Mutating a nanobody against an alpha/beta hydrolase

Our target was an alpha/beta hydrolase family protein from Pseudomonadota, possibly a single domain of it: MAALLIVPGLGGSGPEHWQTWWQAQVPDAVRVEQADWHAPDLERWSRRVGAALEQTGEPAWLVAHSFGCLAAVHAALARPGRVAGAFLVAPADPARFGLDTALPATALPFPALVVASADDPWMSLPRAQEWAGRWGCACRSLGRAGHINVEAGYGPWPEGLGLFASLQATDTHQHRPAQQRIAQI

Our starting binder was a nanobody of 123 residues: QVKLEESGGGSVQAGGSLRLSCAASGHISGIAAMGWFRQVPGKEREGVARILVGVDHTWYADSVRDRFTISQDNAKNTVYLQMNSLKLEDTAIYYCTLRFGDDGSWREDYLVWGQGTQVTVSS

Here is the predicted structure of the unmutated complex.
Amino acid sequence: MAALLIVPGLGGSGPEHWQTWWQAQVPDAVRVEQADWHAPDLERWSRRVGAALEQTGEPAWLVAHSFGCLAAVHAALARPGRVAGAFLVAPADPARFGLDTALPATALPFPALVVASADDPWMSLPRAQEWAGRWGCACRSLGRAGHINVEAGYGPWPEGLGLFASLQATDTHQHRPAQQRIAQI
Amino acid sequence: QVKLEESGGGSVQAGGSLRLSCAASGHISGIAAMGWFRQVPGKEREGVARILVGVDHTWYADSVRDRFTISQDNAKNTVYLQMNSLKLEDTAIYYCTLRFGDDGSWREDYLVWGQGTQVTVSS
Repeated sequence: MAALLIVPGLGGSGPEHWQTWWQAQVPDAVRVEQADWHAPDLERWSRRVGAALEQTGEPAWLVAHSFGCLAAVHAALARPGRVAGAFLVAPADPARFGLDTALPATALPFPALVVASADDPWMSLPRAQEWAGRWGCACRSLGRAGHINVEAGYGPWPEGLGLFASLQATDTHQHRPAQQRIAQI
Repeated sequence: QVKLEESGGGSVQAGGSLRLSCAASGHISGIAAMGWFRQVPGKEREGVARILVGVDHTWYADSVRDRFTISQDNAKNTVYLQMNSLKLEDTAIYYCTLRFGDDGSWREDYLVWGQGTQVTVSS
């Protein structure tokens, strides 16, 4: 099986977060550690994700949240042969960090899914769909799911594991850009 | 290191109003939310109001809904708590808090805490 990297957002995803629950469900998952969980520095965060990618013996799945999604994509595009695919949950809007031009907006050469929320205060659904389109991947809406975090009720998240399993079942050798799609939940 | 500076507390008669302010300074990059907790002597701290930094997404405890309003001035990294129609039971120490990051948890050990400001409501 491909390796799995957990890529938290700002604050590092504490014990109640779905990423922490997810890591307990997948014992071989490795959490990417950041030097400063409170400093949204794309290049520094991307280097840590890249280092983790280089240390796996096989291509890795990236399971990311919020700002972690931006770091994951940035690192993955520098090392596309090291990435089996990306599960990008509630990505932060790059505009919030002045990163609209710094973050690559090219098609991802591996399977990916953006999981978005219709009422995410940090990233509007149209903006999430726009970025998914640029990345050539589908965008699945969970409806009104806030930021898909602890406050929104996302600790244990078996449905998320199901979405991830479906993504893994797609063709992983060369992922063709998918047409952007909004799914009602 | 981030620092919270609170102001605006004091005494007021029941039915009156007060406005609390809290300014964040120092290491403010990555602040995701700010808010207020309060503590009545002898009781546990309780959440009062919260706001996401940079957006007007708010939450209020049921006991203060429709009487208190939280707002922000992002240029000054400052949040305000407008407290109207104050009641005796609103007497407490009010703590400004902030949360870094996207986690969404409001557990006390995840928060940065101000020193607190006394609000006293008398009849």

Residues are numbered sequentially along each chain, without an antibody numbering scheme. Every structure and every change in binding described here came from computation, and none was checked by experiment.

The site consisted mostly of loops. The binder's CDR3 reached in among the target's Leu10, Ser66 and His147 and ran alongside its Gly14 to His17 and Asn149 to Glu151. CDR2 lay against the target's Pro121 and Trp122, with CDR1 also touching Trp122, while the binder's Arg50 and Arg99 formed salt bridges with the target's Glu151. Each step was made on the best design so far, the current lead, and compared with it.

1. Once isoleucine was introduced in place of Leu52 and phenylalanine in place of His57, the nanobody became a weaker binder in the prediction. In CDR2, Leu52 had rested on the target's Pro121 and Trp122, and His57 on Pro121. The variant could not be placed reliably. Isoleucine branches closer to the backbone and phenylalanine lacks histidine's polar nitrogens, but either mutation could have been responsible.

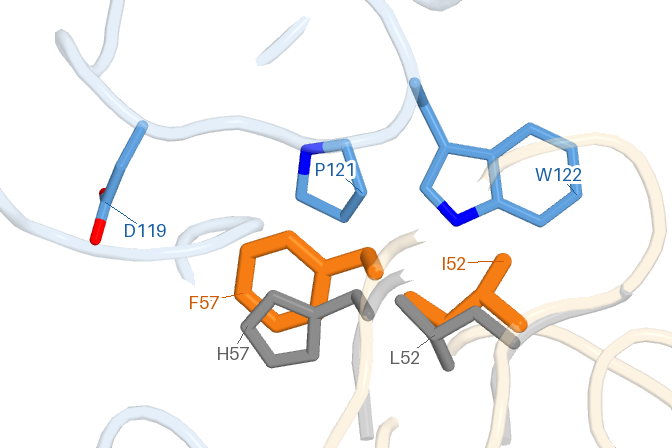
Isoleucine in place of Leu52 and phenylalanine in place of His57 near the target's Pro121 and Trp122, with old side chains gray, new ones orange and target residues blue. Each close-up shows one of several predicted models, with close polar atoms joined by dashes; the text follows the consensus of the predictions, so the two can differ.

2. As a result of putting lysine in place of Asp102, predicted affinity was lost. This CDR3 aspartate had nestled against the target's Leu10, Ser66 and His147, its side chain hydrogen bonding to Ser66 and the Leu10 backbone. No dependable pose emerged with lysine. A long, positive side chain presumably could not stand in for a short hydrogen bond acceptor.

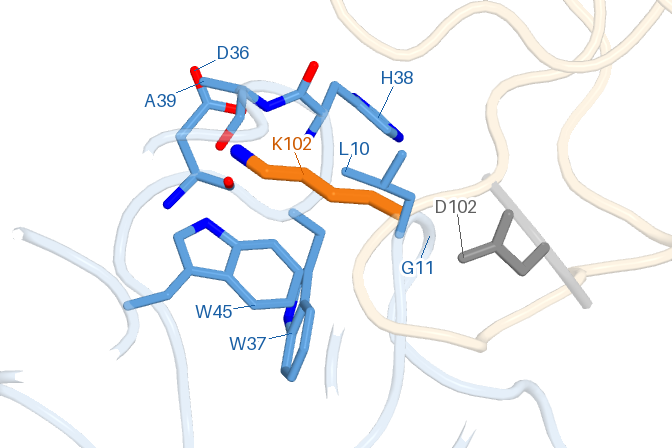
Lysine in place of Asp102, overlaid on the earlier pose near the target's Leu10, Trp37 and His38.

3. Lysine in place of Arg107 probably left the binder holding the target less tightly, according to the model. Arg107, in CDR3, had lain against the target's Glu16, and without it the binding mode became uncertain. The positive charge was retained, so the broad, flat end of arginine may have mattered.

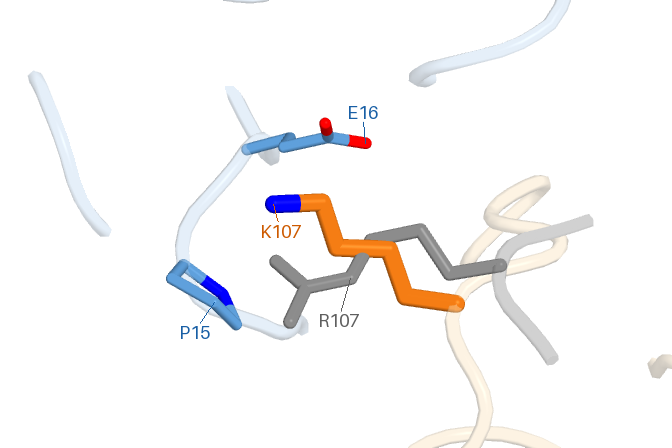
Lysine in place of Arg107, beside the target's Pro15 and Glu16.

4. As long as it carried isoleucine in place of Phe100 and serine in place of Asp102, the binder was expected to underperform the current lead. Phe100 had leaned on the target's His38, and Asp102 had bonded to its Leu10 and Ser66. The model found no convincing arrangement. CDR3 had given up an aromatic ring and a carboxylate together, so their costs could not be separated.

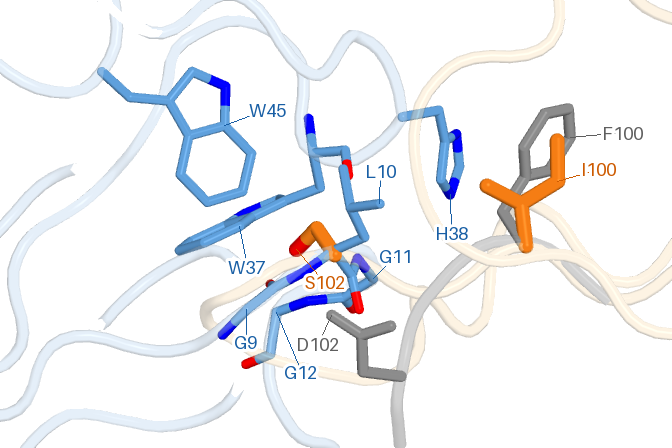
Isoleucine in place of Phe100 and serine in place of Asp102, overlaid on the earlier pose near the target's Leu10 and His38.

5. The mutant with proline in place of Gly30 and tryptophan in place of His57 was predicted to bind far more avidly than the current lead. Gly30, in CDR1, had only grazed the target's Leu10 and His38. Pro30 settled against the target's Arg96 and Phe97 and made a backbone hydrogen bond to Arg96. Trp57 lay on the target's Glu151, whereas histidine had touched Pro121. The binder's Ile31 also gained contact with Phe97 and Trp122, and its Val55 with Trp122. Proline restricts the backbone and may have held CDR1 against this aromatic patch, though neither mutation was made alone. Both were carried forward in the new lead.

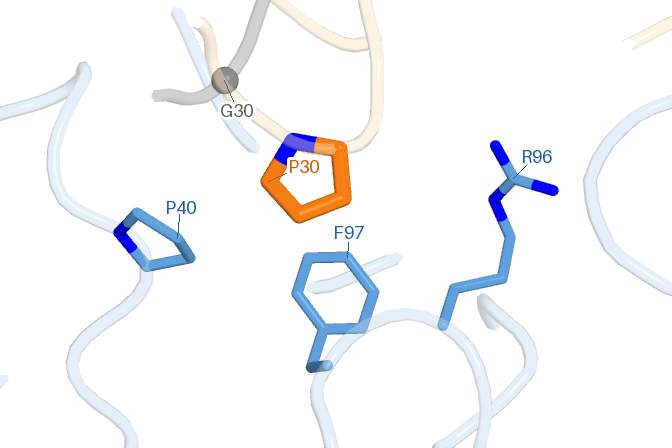
Proline in place of Gly30, with the old binder overlaid on the new pose near the target's Pro40, Arg96 and Phe97.

6. All told, the variant with leucine in place of Phe100 bound far more weakly in the computation. Phenylalanine had packed against the target's His38, and with leucine the complex had no trustworthy pose. This time the position changed alone, suggesting that a greasy side chain was not enough and that His38 favored a flat ring beside it.

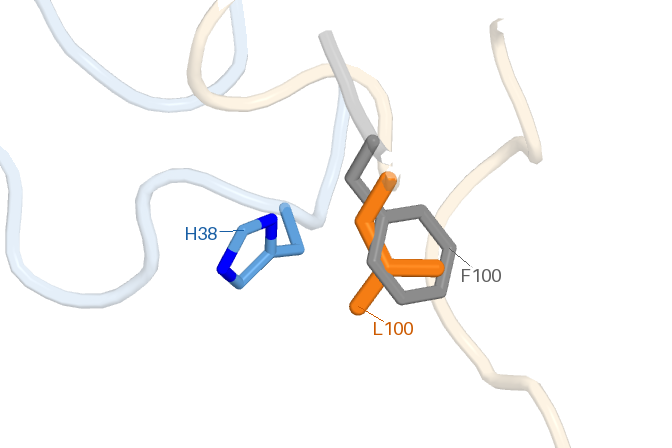
Leucine in place of Phe100, overlaid on the earlier pose beside the target's His38.

7. Once methionine went in place of Gly101 and aspartate in place of Tyr110, the nanobody became a much weaker binder by prediction. These CDR3 residues had made only light contact in the current lead, Gly101 with the target's Leu10 and Gly11, and Tyr110 with its Gly14 and Pro15. Yet the variant's position was left unresolved. Added bulk at 101 or a charge replacing the ring at 110 could have accounted for that.

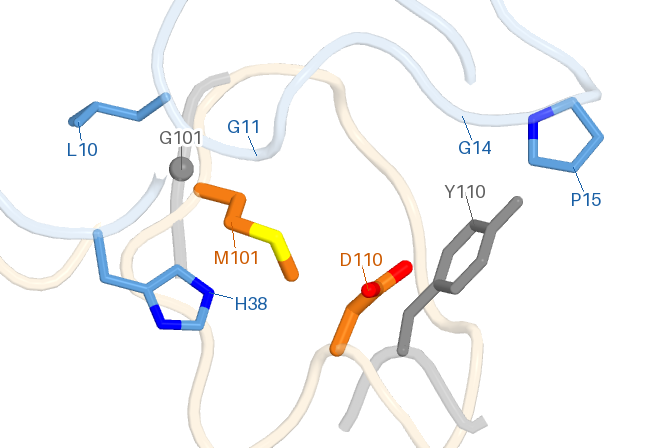
Methionine in place of Gly101 and aspartate in place of Tyr110, near the target's Leu10, Gly11, Gly14 and Pro15.

8. As a result of threonine in place of Gly101, much of the computed affinity was lost. Glycine had just brushed the target's Leu10 and Gly11, and even this modest side chain left no reliable pose. Glycine permits close approaches and backbone angles that other residues resist, and CDR3 may have needed either.

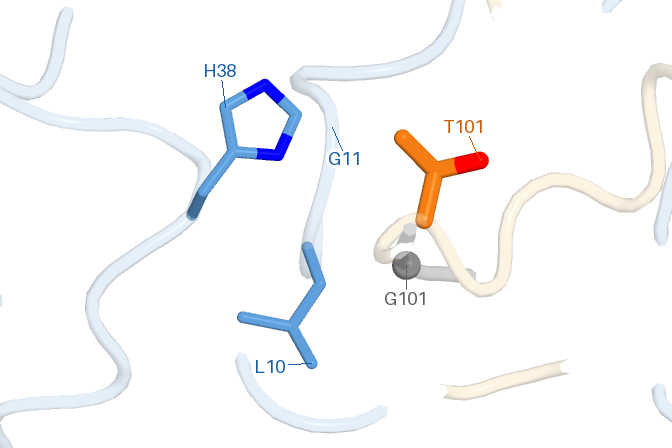
Threonine in place of Gly101, near the target's Leu10, Gly11 and His38.

9. Glutamine in place of Gly101 probably left the binder attached far less tightly, the modelling indicated. Again, light contact with the target's Leu10 and Gly11 gave way to an uncertain pose. Glutamine is flexible and lacks threonine's branch next to the backbone, so the difficulty seemed to lie in having a side chain at all.

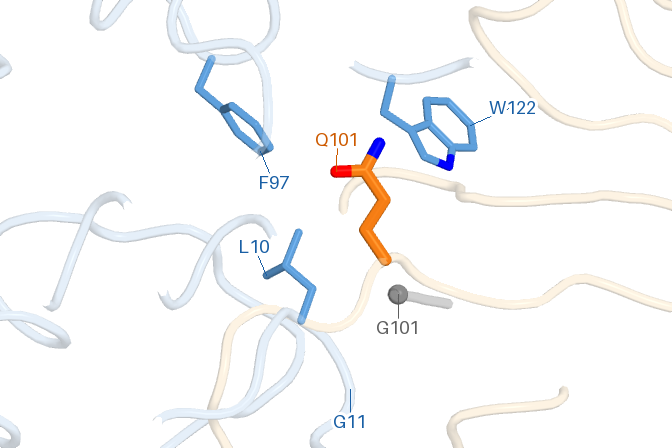
Glutamine in place of Gly101, overlaid on the earlier pose near the target's Leu10, Gly11, Phe97 and Trp122.

10. With alanine in place of Leu52 and isoleucine in place of Gly101, the binder was expected to fall far short of the current lead. It could not be docked with any certainty. Alanine would offer the target's Pro121 and Trp122 less surface than leucine had, but earlier steps suggested that isoleucine at 101 could have sufficed to cause the loss.

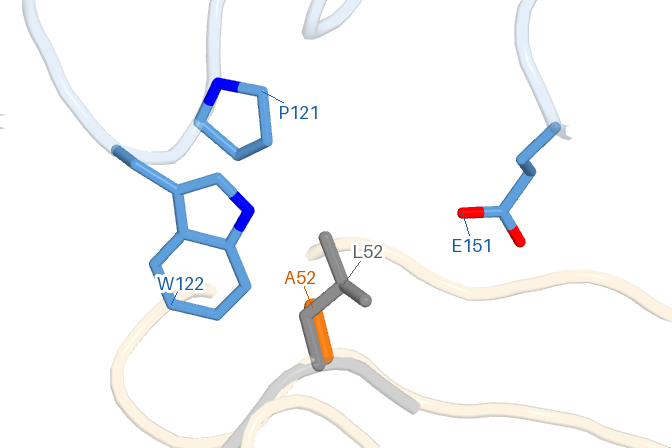
Alanine in place of Leu52, overlaid on the earlier pose near the target's Pro121, Trp122 and Glu151.

11. The mutant with leucine in place of Ser105 was predicted to bind much less avidly than the current lead. This CDR3 serine had hydrogen bonded to the target's Glu16 while touching Val150. No clear binding mode survived. Leucine might have seemed a match for valine, but it probably deprived the glutamate of a partner and crowded the space.

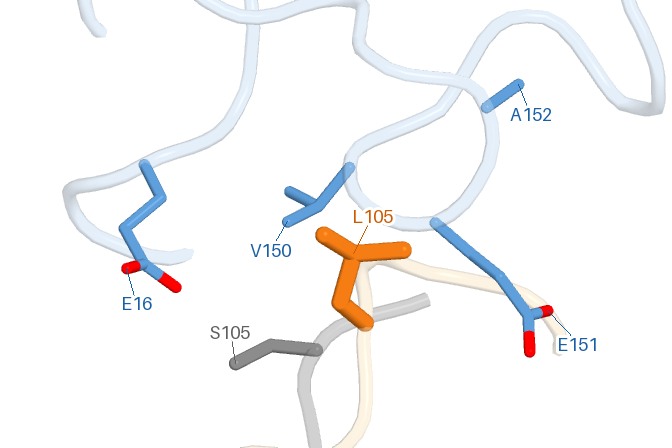
Leucine in place of Ser105, overlaid on the earlier pose near the target's Glu16, Val150 and Glu151.

12. All told, the variant with tyrosine in place of Val55 was modelled as binding far more weakly. Valine, in CDR2, had fitted against the target's Pro121 and Trp122, while tyrosine yielded no credible pose. Aromatic rings often pair well with proline and tryptophan, but this one was perhaps too large for the spot.

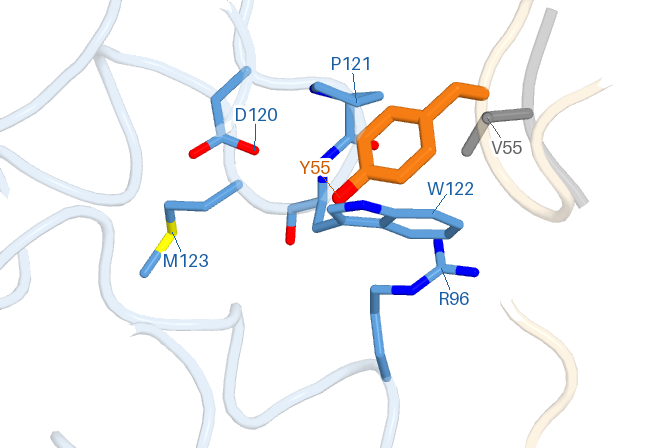
Tyrosine in place of Val55, overlaid on the earlier pose near the target's Asp120, Pro121 and Trp122.

13. Once asparagine was introduced in place of Trp57, the nanobody became a tighter binder in the prediction. Tryptophan had lain against the target's Glu151, whereas asparagine only skimmed Pro121. The binder's Arg50 regained the salt bridge to Glu151 that it had made at the start, although Val55 lost touch with Pro121. The bulky ring may have kept arginine from the glutamate, which also hinted, without proof, that proline had driven the gain in step 5. This design, with Pro30 and Asn57, became the current lead.

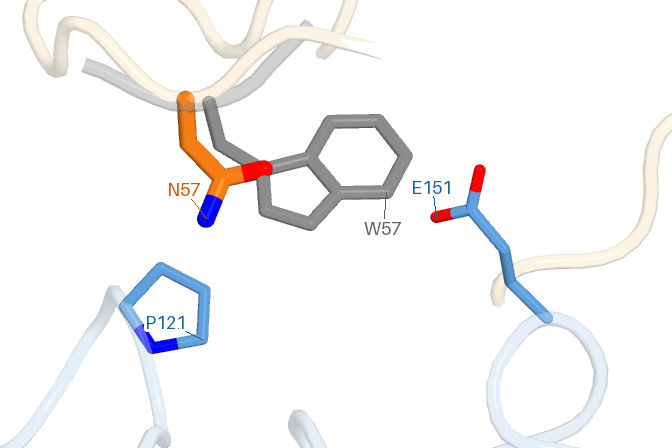
Asparagine in place of Trp57, near the target's Pro121 and Glu151.

14. As a result of aspartate in place of Arg99, predicted affinity fell sharply. The CDR3 arginine had formed a salt bridge with the target's Glu151, and aspartate made no lasting contact. The binder also lost hydrogen bonds from Trp106 to Glu151 and from Ser105 to Glu16, along with the packing of Ile31 on Leu10. Reversing the charge near a glutamate apparently unsettled the surrounding interface too.

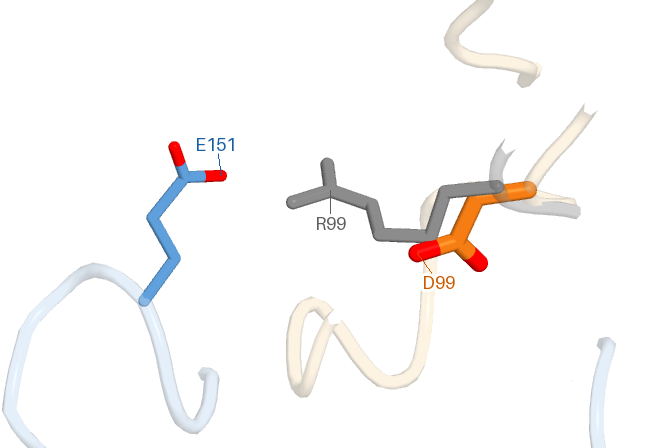
Aspartate in place of Arg99, near the target's Glu151.

15. Threonine in place of Gly101, now on the newer lead, probably left the binder gripping far less tightly, by the model's estimate. This time there was a pose to inspect. Threonine packed against the target's Gly11, which glycine had scarcely touched, but the binder's Asp102 lost its packing on His147 and its Gly104 lost the backbone hydrogen bond with Glu151. The added side chain seemed to displace the loop, gaining a contact at the expense of more valuable ones.

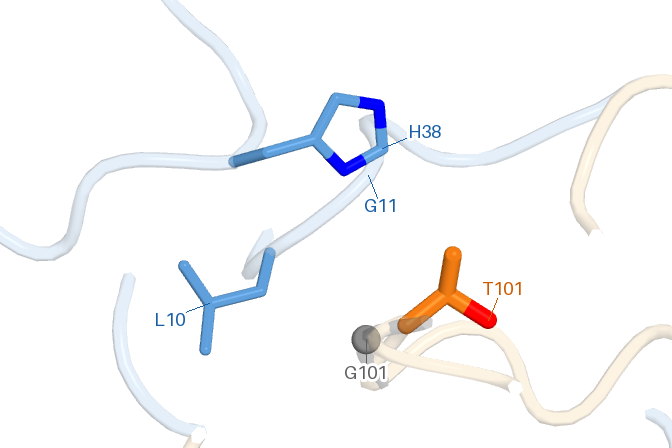
Threonine in place of Gly101, beside the target's Leu10, Gly11 and His38.

16. As long as isoleucine stood in place of Leu52 and serine in place of Gly104, the binder was expected to trail the current lead badly. Leu52 had covered the target's Pro121 and Trp122, and Gly104 had bonded backbone to backbone with Glu151. The pose became doubtful. Serine may have strained that close pairing, but the isoleucine had also featured in step 1, so the cause stayed open.

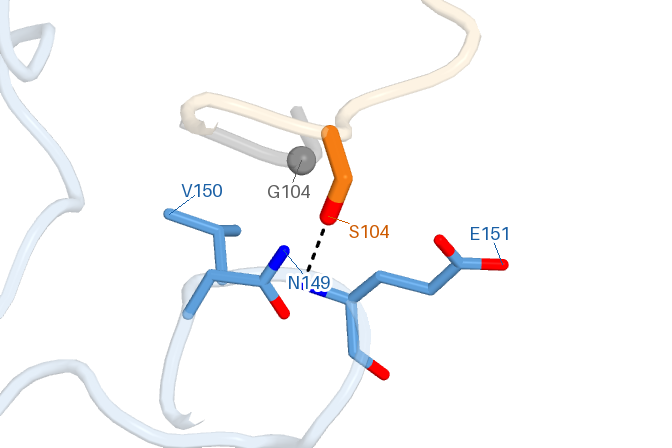
Serine in place of Gly104, near the target's Asn149, Val150 and Glu151.

17. The mutant with tyrosine in place of Ala32 and glycine in place of Asp102 was predicted to bind far less avidly than the current lead. In CDR1, tyrosine packed on the target's Trp122, which alanine had hardly reached. Gly102 kept the backbone hydrogen bonds with the target's Leu10 and Asn149, but lost aspartate's side-chain bonds to Leu10, Ser66 and His147 and its packing there. That loss was the likelier cause, although tyrosine's own effect was not isolated.

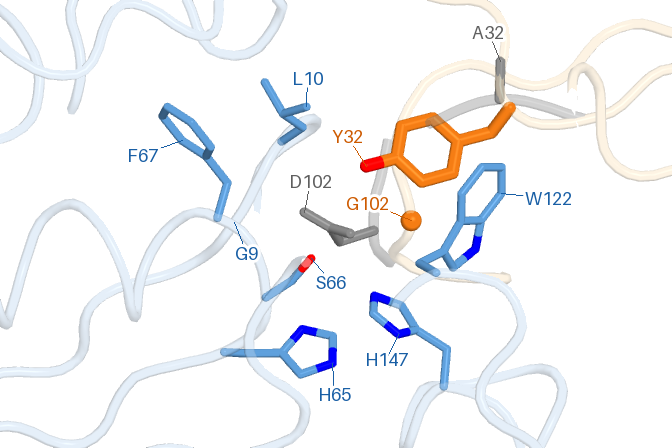
Tyrosine in place of Ala32 and glycine in place of Asp102, near the target's Leu10, Ser66, Trp122 and His147.

The best design overall came from step 13, with proline in place of Gly30 and asparagine in place of His57. It had a confidently modelled interface and was predicted to bind far better than the starting nanobody.

Its sequence was: QVKLEESGGGSVQAGGSLRLSCAASGHISPIAAMGWFRQVPGKEREGVARILVGVDNTWYADSVRDRFTISQDNAKNTVYLQMNSLKLEDTAIYYCTLRFGDDGSWREDYLVWGQGTQVTVSS

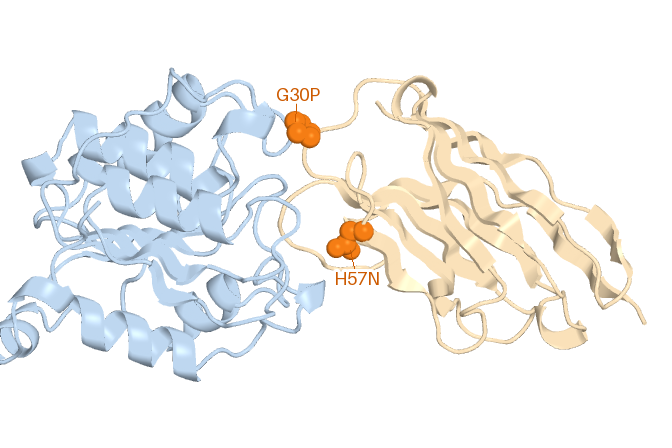
The final complex, with the target pale blue, the binder pale orange and the side chains that differ from the start as orange spheres.

So what did this target want from a binder? The predictions favored a closely fitted CDR3, with aspartate at 102 bonding to the target's Leu10, Ser66 and His147, and the backbone of Asp103 and Gly104 pairing with its Val150 and Glu151. They favored glycine at 101, an aromatic ring at 100 beside His38, and a small hydrogen bond donor at 105 and arginine at 107 beside Glu16. The target's Glu151 was best served by the binder's Arg50 and Arg99, with a hydrogen bond from Trp106 and a small polar residue at 57. Its Phe97, Pro121 and Trp122 suited compact nonpolar side chains, supplied by the binder's Pro30, Ile31, Leu52 and Val55.

The predictions argued against any of the side chains tried at 101, replacing Asp102, a negative charge at 99, and extra bulk at 55 or 105. Light contact, as at Gly101, did not mean there was room to fill.